A binder to this site on phosphoenolpyruvate--glycerone phosphotransferase faces a mixed surface. Helices, loops and a short strand present acidic, basic and nonpolar side chains close together, and every polar group that the binder covers needs some compensation for the water it loses.

The target sequence: MKKSILLVSHSKEITDGLKVMIEQMANSDVVSIYSLGGTSDGELGSDPMKLIDAVNEAEDSDVYLVFADLGSAVMSSELAFDMLEENQQARYKLVDAPLVEGAFAAAITAGVTDDINQIITEAKNAGKKGWE

The starting binder, a nanobody: QVQLVETGGGLVQPGGSLRLSCTASGFTIDGYFMNWVRQAPGKGLEWLSSIYAKSDYKTYADSVKGRFTISRDNAKNTLYLQMNSLQPDDTAVYFCARDTPGNIYGLYDYWGQGTQVTVSS

Structure prediction before any mutation:
Amino acid sequence: MKKSILLVSHSKEITDGLKVMIEQMANSDVVSIYSLGGTSDGELGSDPMKLIDAVNEAEDSDVYLVFADLGSAVMSSELAFDMLEENQQARYKLVDAPLVEGAFAAAITAGVTDDINQIITEAKNAGKKGWE
Amino acid sequence: QVQLVETGGGLVQPGGSLRLSCTASGFTIDGYFMNWVRQAPGKGLEWLSSIYAKSDYKTYADSVKGRFTISRDNAKNTLYLQMNSLQPDDTAVYFCARDTPGNIYGLYDYWGQGTQVTVSS
Repeated sequence: MKKSILLVSHSKEITDGLKVMIEQMANSDVVSIYSLGGTSDGELGSDPMKLIDAVNEAEDSDVYLVFADLGSAVMSSELAFDMLEENQQARYKLVDAPLVEGAFAAAITAGVTDDINQIITEAKNAGKKGWE
Repeated sequence: QVQLVETGGGLVQPGGSLRLSCTASGFTIDGYFMNWVRQAPGKGLEWLSSIYAKSDYKTYADSVKGRFTISRDNAKNTLYLQMNSLQPDDTAVYFCARDTPGNIYGLYDYWGQGTQVTVSS
């Protein structure tokens, strides 16, 4: 089962760096990481067309797990959802977990299980532990 | 219009078997994460099983694992629940439910009307 993790932020540099960090530890055979922060030109902002393009590129993916950091990135993720085709929408999941901790936990968990509920649960739990 | 219709409920003796069917209209059933959920008398809703969109990955609640099998027939646009080794505490109304697109697991946007299963001697 193939899973795509979509990283959405106001900053391209944040999602690029997060992708590099995750890819050191994630099993890439069944997990693909997409850095979708910033605008199409690489400026600060978010662009729902980047999410749509990623979903279209990853049409063979069984699920798209979306992580966003701030309100504008969340809004772009919701707008991209509304613009997707119905069969893509069914596999597009906005995960209510922190971008960095959540996407990292999700990517590692997705490499070892096909249980989406477990992946989402681990992503949410990663946000609760704090620094201690 | 999205509709889900459950059939196949009824009265069965302990140790018996039933197969529930859920016929979908208004969408293609293999395009969505699909679920079976039940409500026993005096209890809340209990999730039983899921089958994933696109893939045939299946998950089960511990209470039914090994006794119940979820499946689908894409040509008939129909979801199934094979229930074996039924016991009196399996008595409930059984629902099929479609996972809500874009949402986290555990929310369903369309439900069937339910089918009654009664396990009694």

All structures and binding outcomes here come from computation rather than measurement. Residues are numbered sequentially along each chain, not by an antibody scheme. Each design is compared with its parent, the best design so far.

## Design 1: P101Y and G106D

Both edits lie in the binder's CDR3, where P101 rests against target F81, Q89 and A90, and G106 makes no lasting contact. The predicted outcome is a large loss of affinity.

No reliable bound structure emerges. Tyrosine may be too bulky for the proline's place, or aspartate may distort the loop. The start remains the parent.

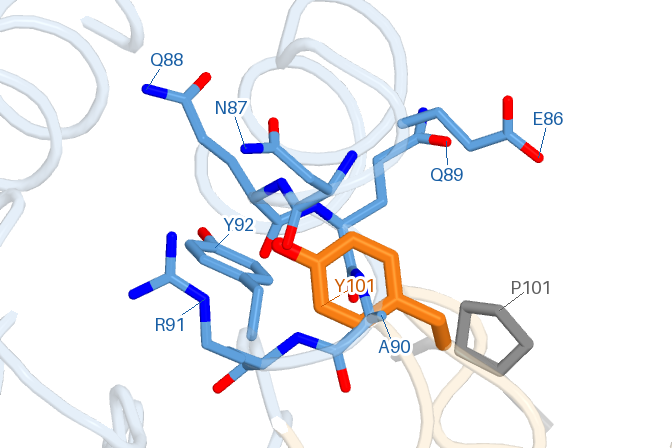
P101Y is overlaid on the parent's pose near target Q89, A90 and Y92, with the old side chain gray, the new one orange and target residues blue. Here and below, any dashes link polar atoms that lie close in one sampled model; only those that persist from model to model count as bonds in the text.

## Design 2: Y57K and I104F

Y57 in CDR2 lies against target M1, D114 and D115, while I104 in CDR3 meets target D96, I120 and K124. In terms of predicted binding, the pair makes the binder far inferior to the parent.

The variant cannot be placed with confidence and is dropped. Lysine's charge might suit the aspartates, but it lacks a flat packing face; phenylalanine may also crowd its neighbors.

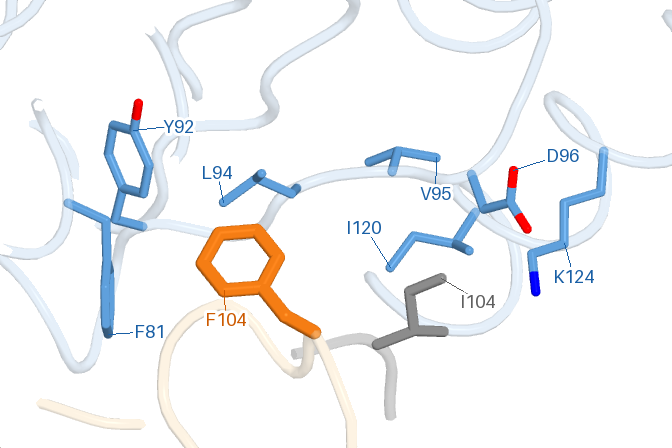
I104F is overlaid on the parent's pose near target D96, I120 and K124.

## Design 3: Y105V

Y105 in CDR3 sits against target I116 and N117. The prediction for Y105V is strongly affinity-reducing.

The binding geometry becomes uncertain. Valine is nonpolar but short, so this position probably needs the reach of a ring. Tyrosine stays.

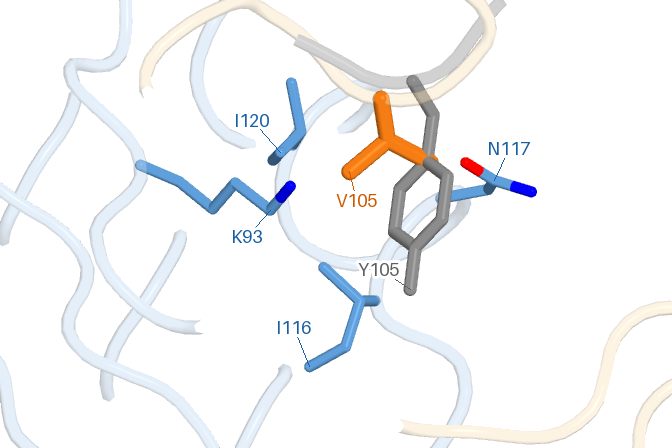
Y105V is shown with target K93, I116, N117 and I120.

## Design 4: N103I

N103 in CDR3 only grazes target Y92 and K93. Variant N103I is predicted to be affinity-lowering.

There is no dependable complex to inspect, and such faint parent contacts do not explain the loss. A wholly nonpolar side chain may suit this stretch of loop poorly. The edit is discarded.

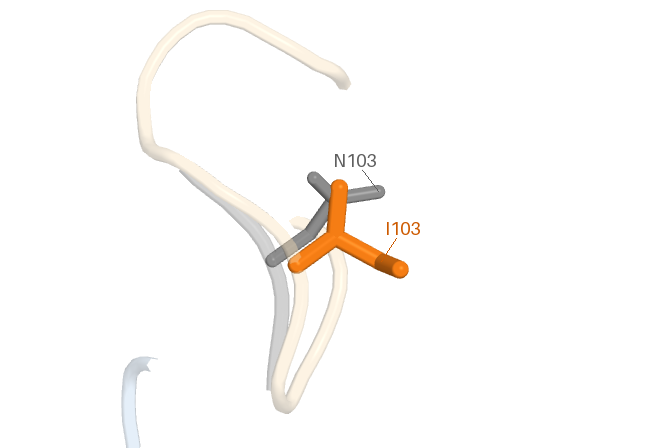
N103I is shown with no target residue close enough to draw.

## Design 5: S55A and Y57R

In CDR2, S55 brushes target M1 and D62, and Y57 covers target M1, D114 and D115. Together these edits are expected to lower affinity sharply.

The model finds no convincing way to seat the binder. As in design 2, a flexible cation replaces the ring at 57, which suggests a shared cause, though the lost serine hydroxyl could also matter. Neither edit is kept.

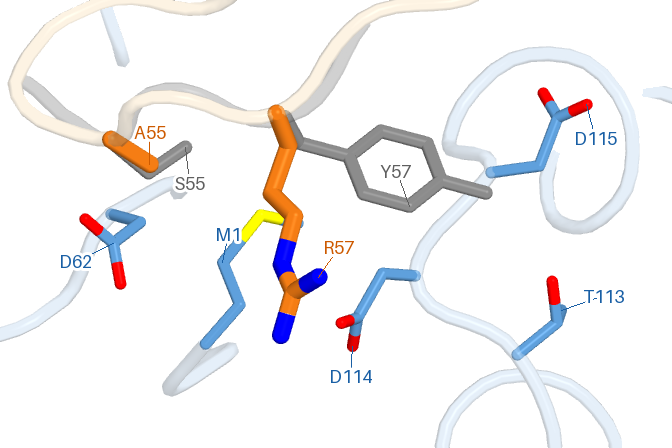
S55A and Y57R are overlaid on the parent's pose near target M1, D62, D114 and D115.

## Design 6: I104D and Y105F

In CDR3, I104 touches target D96, I120 and K124, and Y105 touches target I116 and N117. The two edits make a much tighter predicted binder than the parent.

D104 forms a salt bridge with target K124, while F105 keeps the tyrosine's partners and adds target K93. Elsewhere, binder F33 now meets target I116, and the backbone of binder N103 hydrogen-bonds to target K93. A polar residue among charged neighbors and a ring without a hydroxyl to bury may let the loop settle better, but the credit cannot be divided. This design becomes the parent.

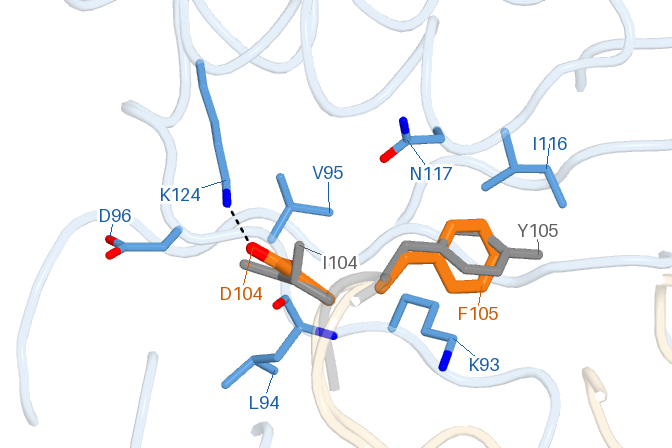
I104D and Y105F are shown with target K93, I116, N117 and K124.

## Design 7: Y57L and T59V

In this parent's CDR2, Y57 lies against target D114 and D115, and T59 just reaches D115. For these edits, the predicted outcome is a loss of affinity.

L57 contacts only target D114, leaving D115 to binder V59. Two aliphatic side chains apparently serve this acidic loop less well than a ring and a small alcohol. The parent is unchanged.

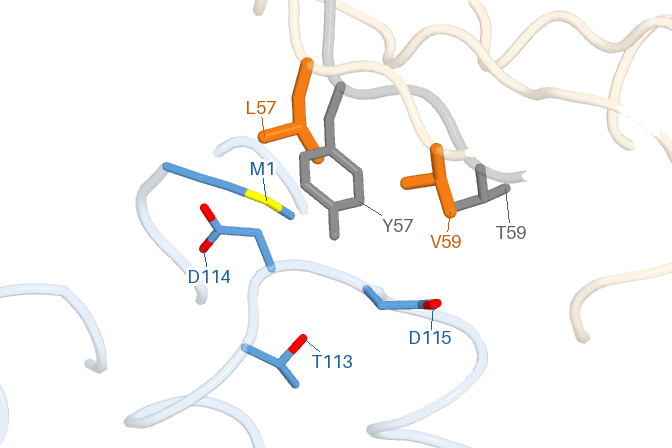
Y57L and T59V are shown with target M1, D114 and D115.

## Design 8: S55R and D104I

S55 in CDR2 touches target M1, and D104 in CDR3 pairs with target K124. For binding the target, the variant is modelled as far inferior to the parent.

No trustworthy pose results, and both edits are dropped. Isoleucine cannot form the salt bridge, and arginine may be too large for the serine's place; either could be responsible.

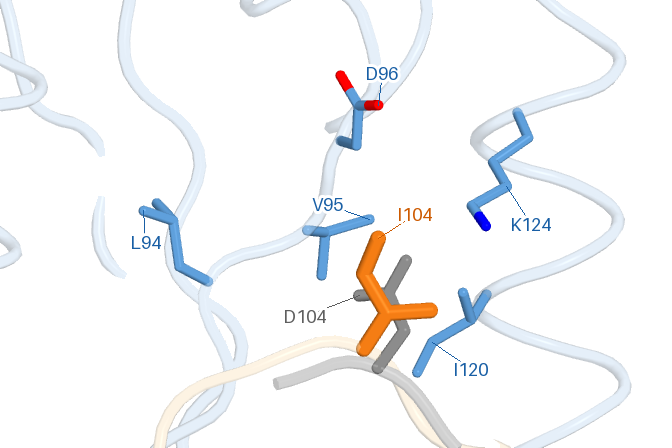
D104I is shown with target D96, I120 and K124.

## Design 9: N103T

N103 in CDR3 hydrogen-bonds to target K93 through its backbone. The prediction for N103T is affinity-enhancing.

T103 makes the same bond, so the contacts do not explain the gain. Threonine's branched side chain may favor an extended backbone. Isoleucine also branches yet fares worse in an earlier parent, so small size or polarity probably matters too. N103T is carried forward.

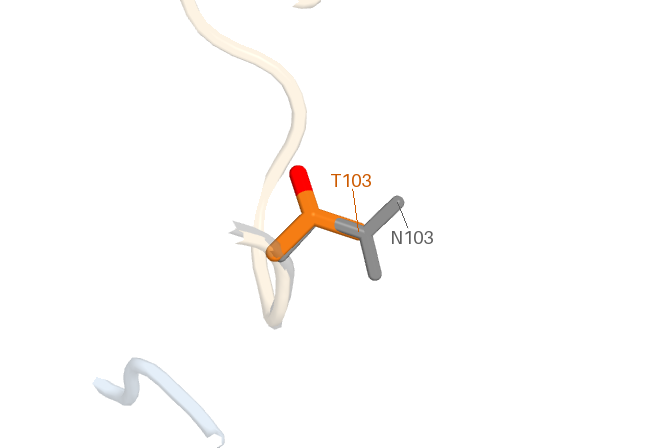
N103T is shown with no target residue near enough to draw.

## Design 10: Y57R

Y57 in CDR2 rests on target M1, D114 and D115. Variant Y57R is computed to be strongly affinity-lowering.

R57 still touches target M1 and D114, and even gains a salt bridge to D114 and a hydrogen bond to its backbone, but it loses D115. The new bonds probably fail to repay the cost of desolvating and ordering a long, charged side chain. Tyrosine is retained.

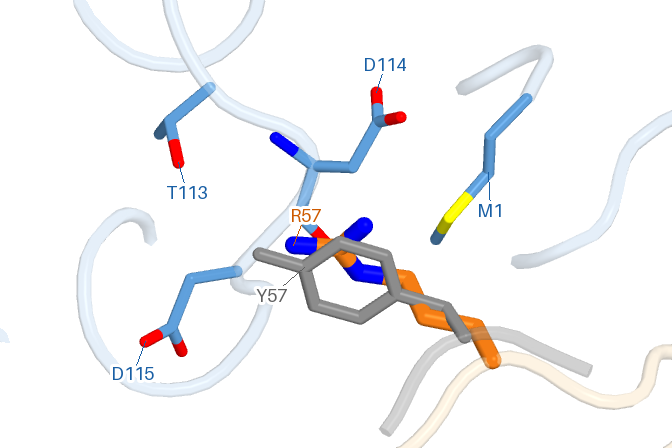
Y57R is shown with target M1, T113, D114 and D115.

## Design 11: G31T and D104S

G31 in CDR1 makes marginal contact with target A90, and D104 in CDR3 holds the salt bridge to target K124. Relative to the parent, the edits are predicted to give a tighter binder.

T31 rests against target N87, S104 only skims target L94, I120 and K124, and binder K54 gains contact with target S61. The salt bridge thus appears dispensable. The new packing may outweigh its loss, or serine may simply be easier to accommodate. Both edits pass into the new parent.

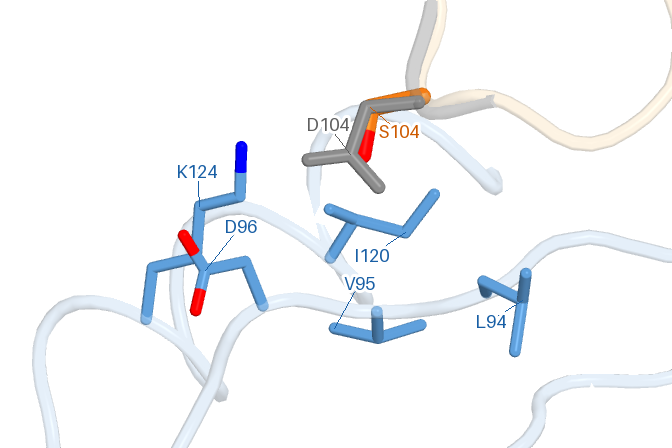
D104S is shown with target L94, I120 and K124.

## Design 12: Y32D and F105D

Y32 in CDR1 hydrogen-bonds to target E86 and lies against E86 and A90; F105 in CDR3 covers target K93, I116 and N117. These edits are expected to lower affinity greatly.

The complex is no longer well defined. One aspartate would likely face the negative charge of target E86, the other the nonpolar target I116, and neither replaces a ring's surface. The parent stands.

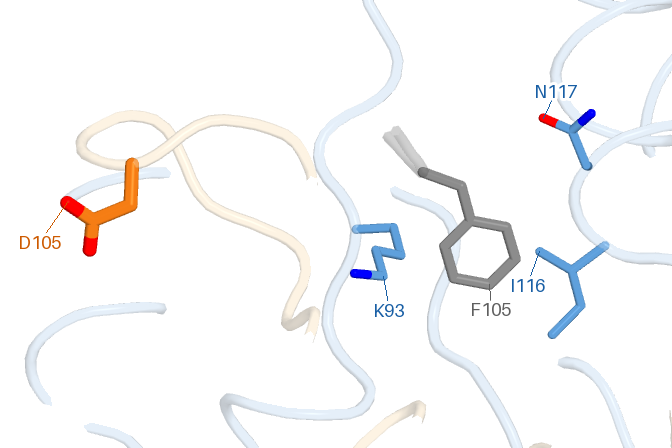
F105D is overlaid on the parent's pose near target K93, I116 and N117.

## Design 13: F33S and Y52L

F33 in CDR1 contacts target R91, K93 and I116. Y52 in CDR2 touches target M1 and I116 and hydrogen-bonds to the latter's backbone. The predicted outcome is a steep loss of affinity.

No credible bound arrangement is found. The edits probably strip aromatic cover from target I116, and leucine has no hydroxyl to offer, though their separate effects are unknown. Both are set aside.

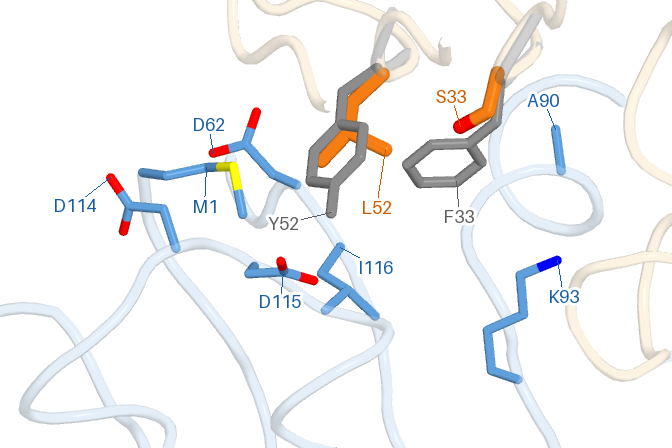
F33S and Y52L are overlaid on the parent's pose near target M1, K93 and I116.

## Design 14: Y57R

In the parent carrying T31 and S104, binder Y57 still lies on target M1, D114 and D115. In predicted binding, Y57R leaves the variant far inferior to that parent.

This time the binder's placement is itself doubtful. The same result in two backgrounds suggests that the ring's shape matters more here than complementary charge. Y57 remains.

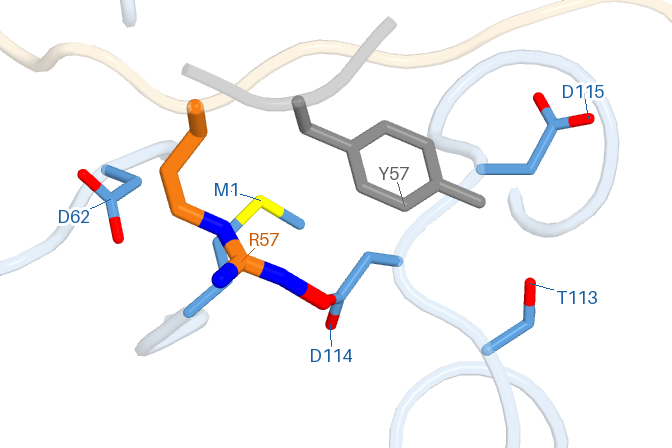
Y57R is shown with target M1, D62, D114 and D115.

## Design 15: P101K and S104F

In CDR3, P101 nestles against target F81, Q89 and A90, while S104 lightly brushes target L94, I120 and K124. The prediction for the pair is strongly affinity-reducing.

No reliable pose shows the new contacts. Lysine may loosen the loop and bring charge to a largely nonpolar spot, or phenylalanine may not fit. Neither edit is adopted.

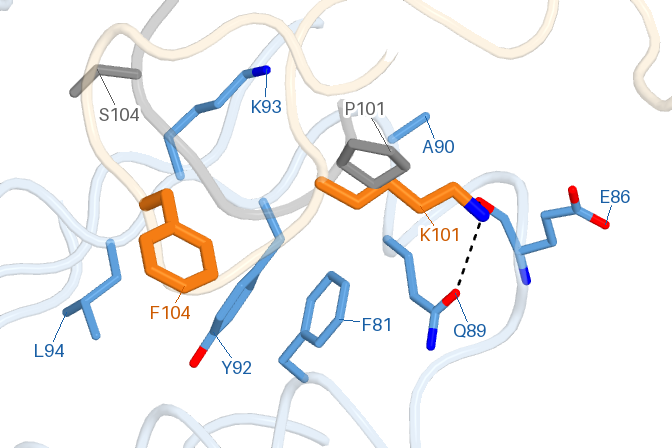
P101K and S104F are shown with target F81, Q89, A90 and L94.

## What the target wants

The best of the series is design 11, which carries G31T, N103T, I104S and Y105F. It is predicted to bind far better than the start, and its interface is modelled with confidence.

Its sequence: QVQLVETGGGLVQPGGSLRLSCTASGFTIDTYFMNWVRQAPGKGLEWLSSIYAKSDYKTYADSVKGRFTISRDNAKNTLYLQMNSLQPDDTAVYFCARDTPGTSFGLYDYWGQGTQVTVSS

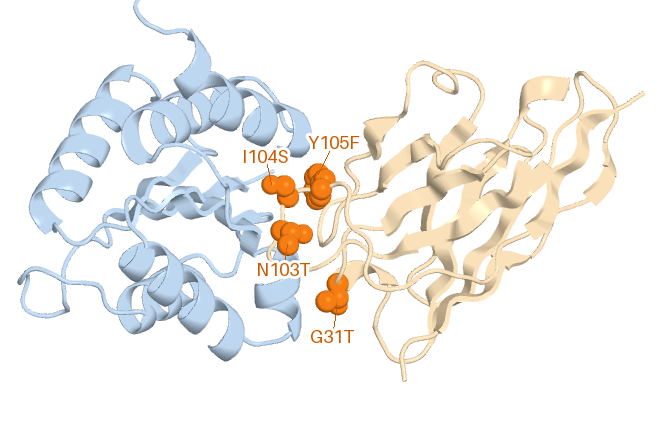
The whole final complex is shown with the target pale blue, the binder pale orange and the side chains that differ from the start as orange spheres.

The predictions favor a CDR3 that runs along the target's strand. Binder G102 pairs backbone to backbone with target Y92 and L94, while target K93 receives a salt bridge from binder D99 and hydrogen-bonds with the backbones of T100 and T103. Threonine is the preferred residue at 103. Proline at 101, threonine at 31 and a small polar residue at 104 also accompany the best result, though these positions change only in paired edits.

Around this loop, the predictions favor aromatic side chains: binder F33, Y52 and F105 gather on target I116, binder Y57 covers target M1, D114 and D115, and binder Y32 meets target E86. They argue against trading these rings for short or charged residues and, less directly, against bulky nonpolar residues at 104. A possible salt bridge is poor grounds for giving up a well-placed ring.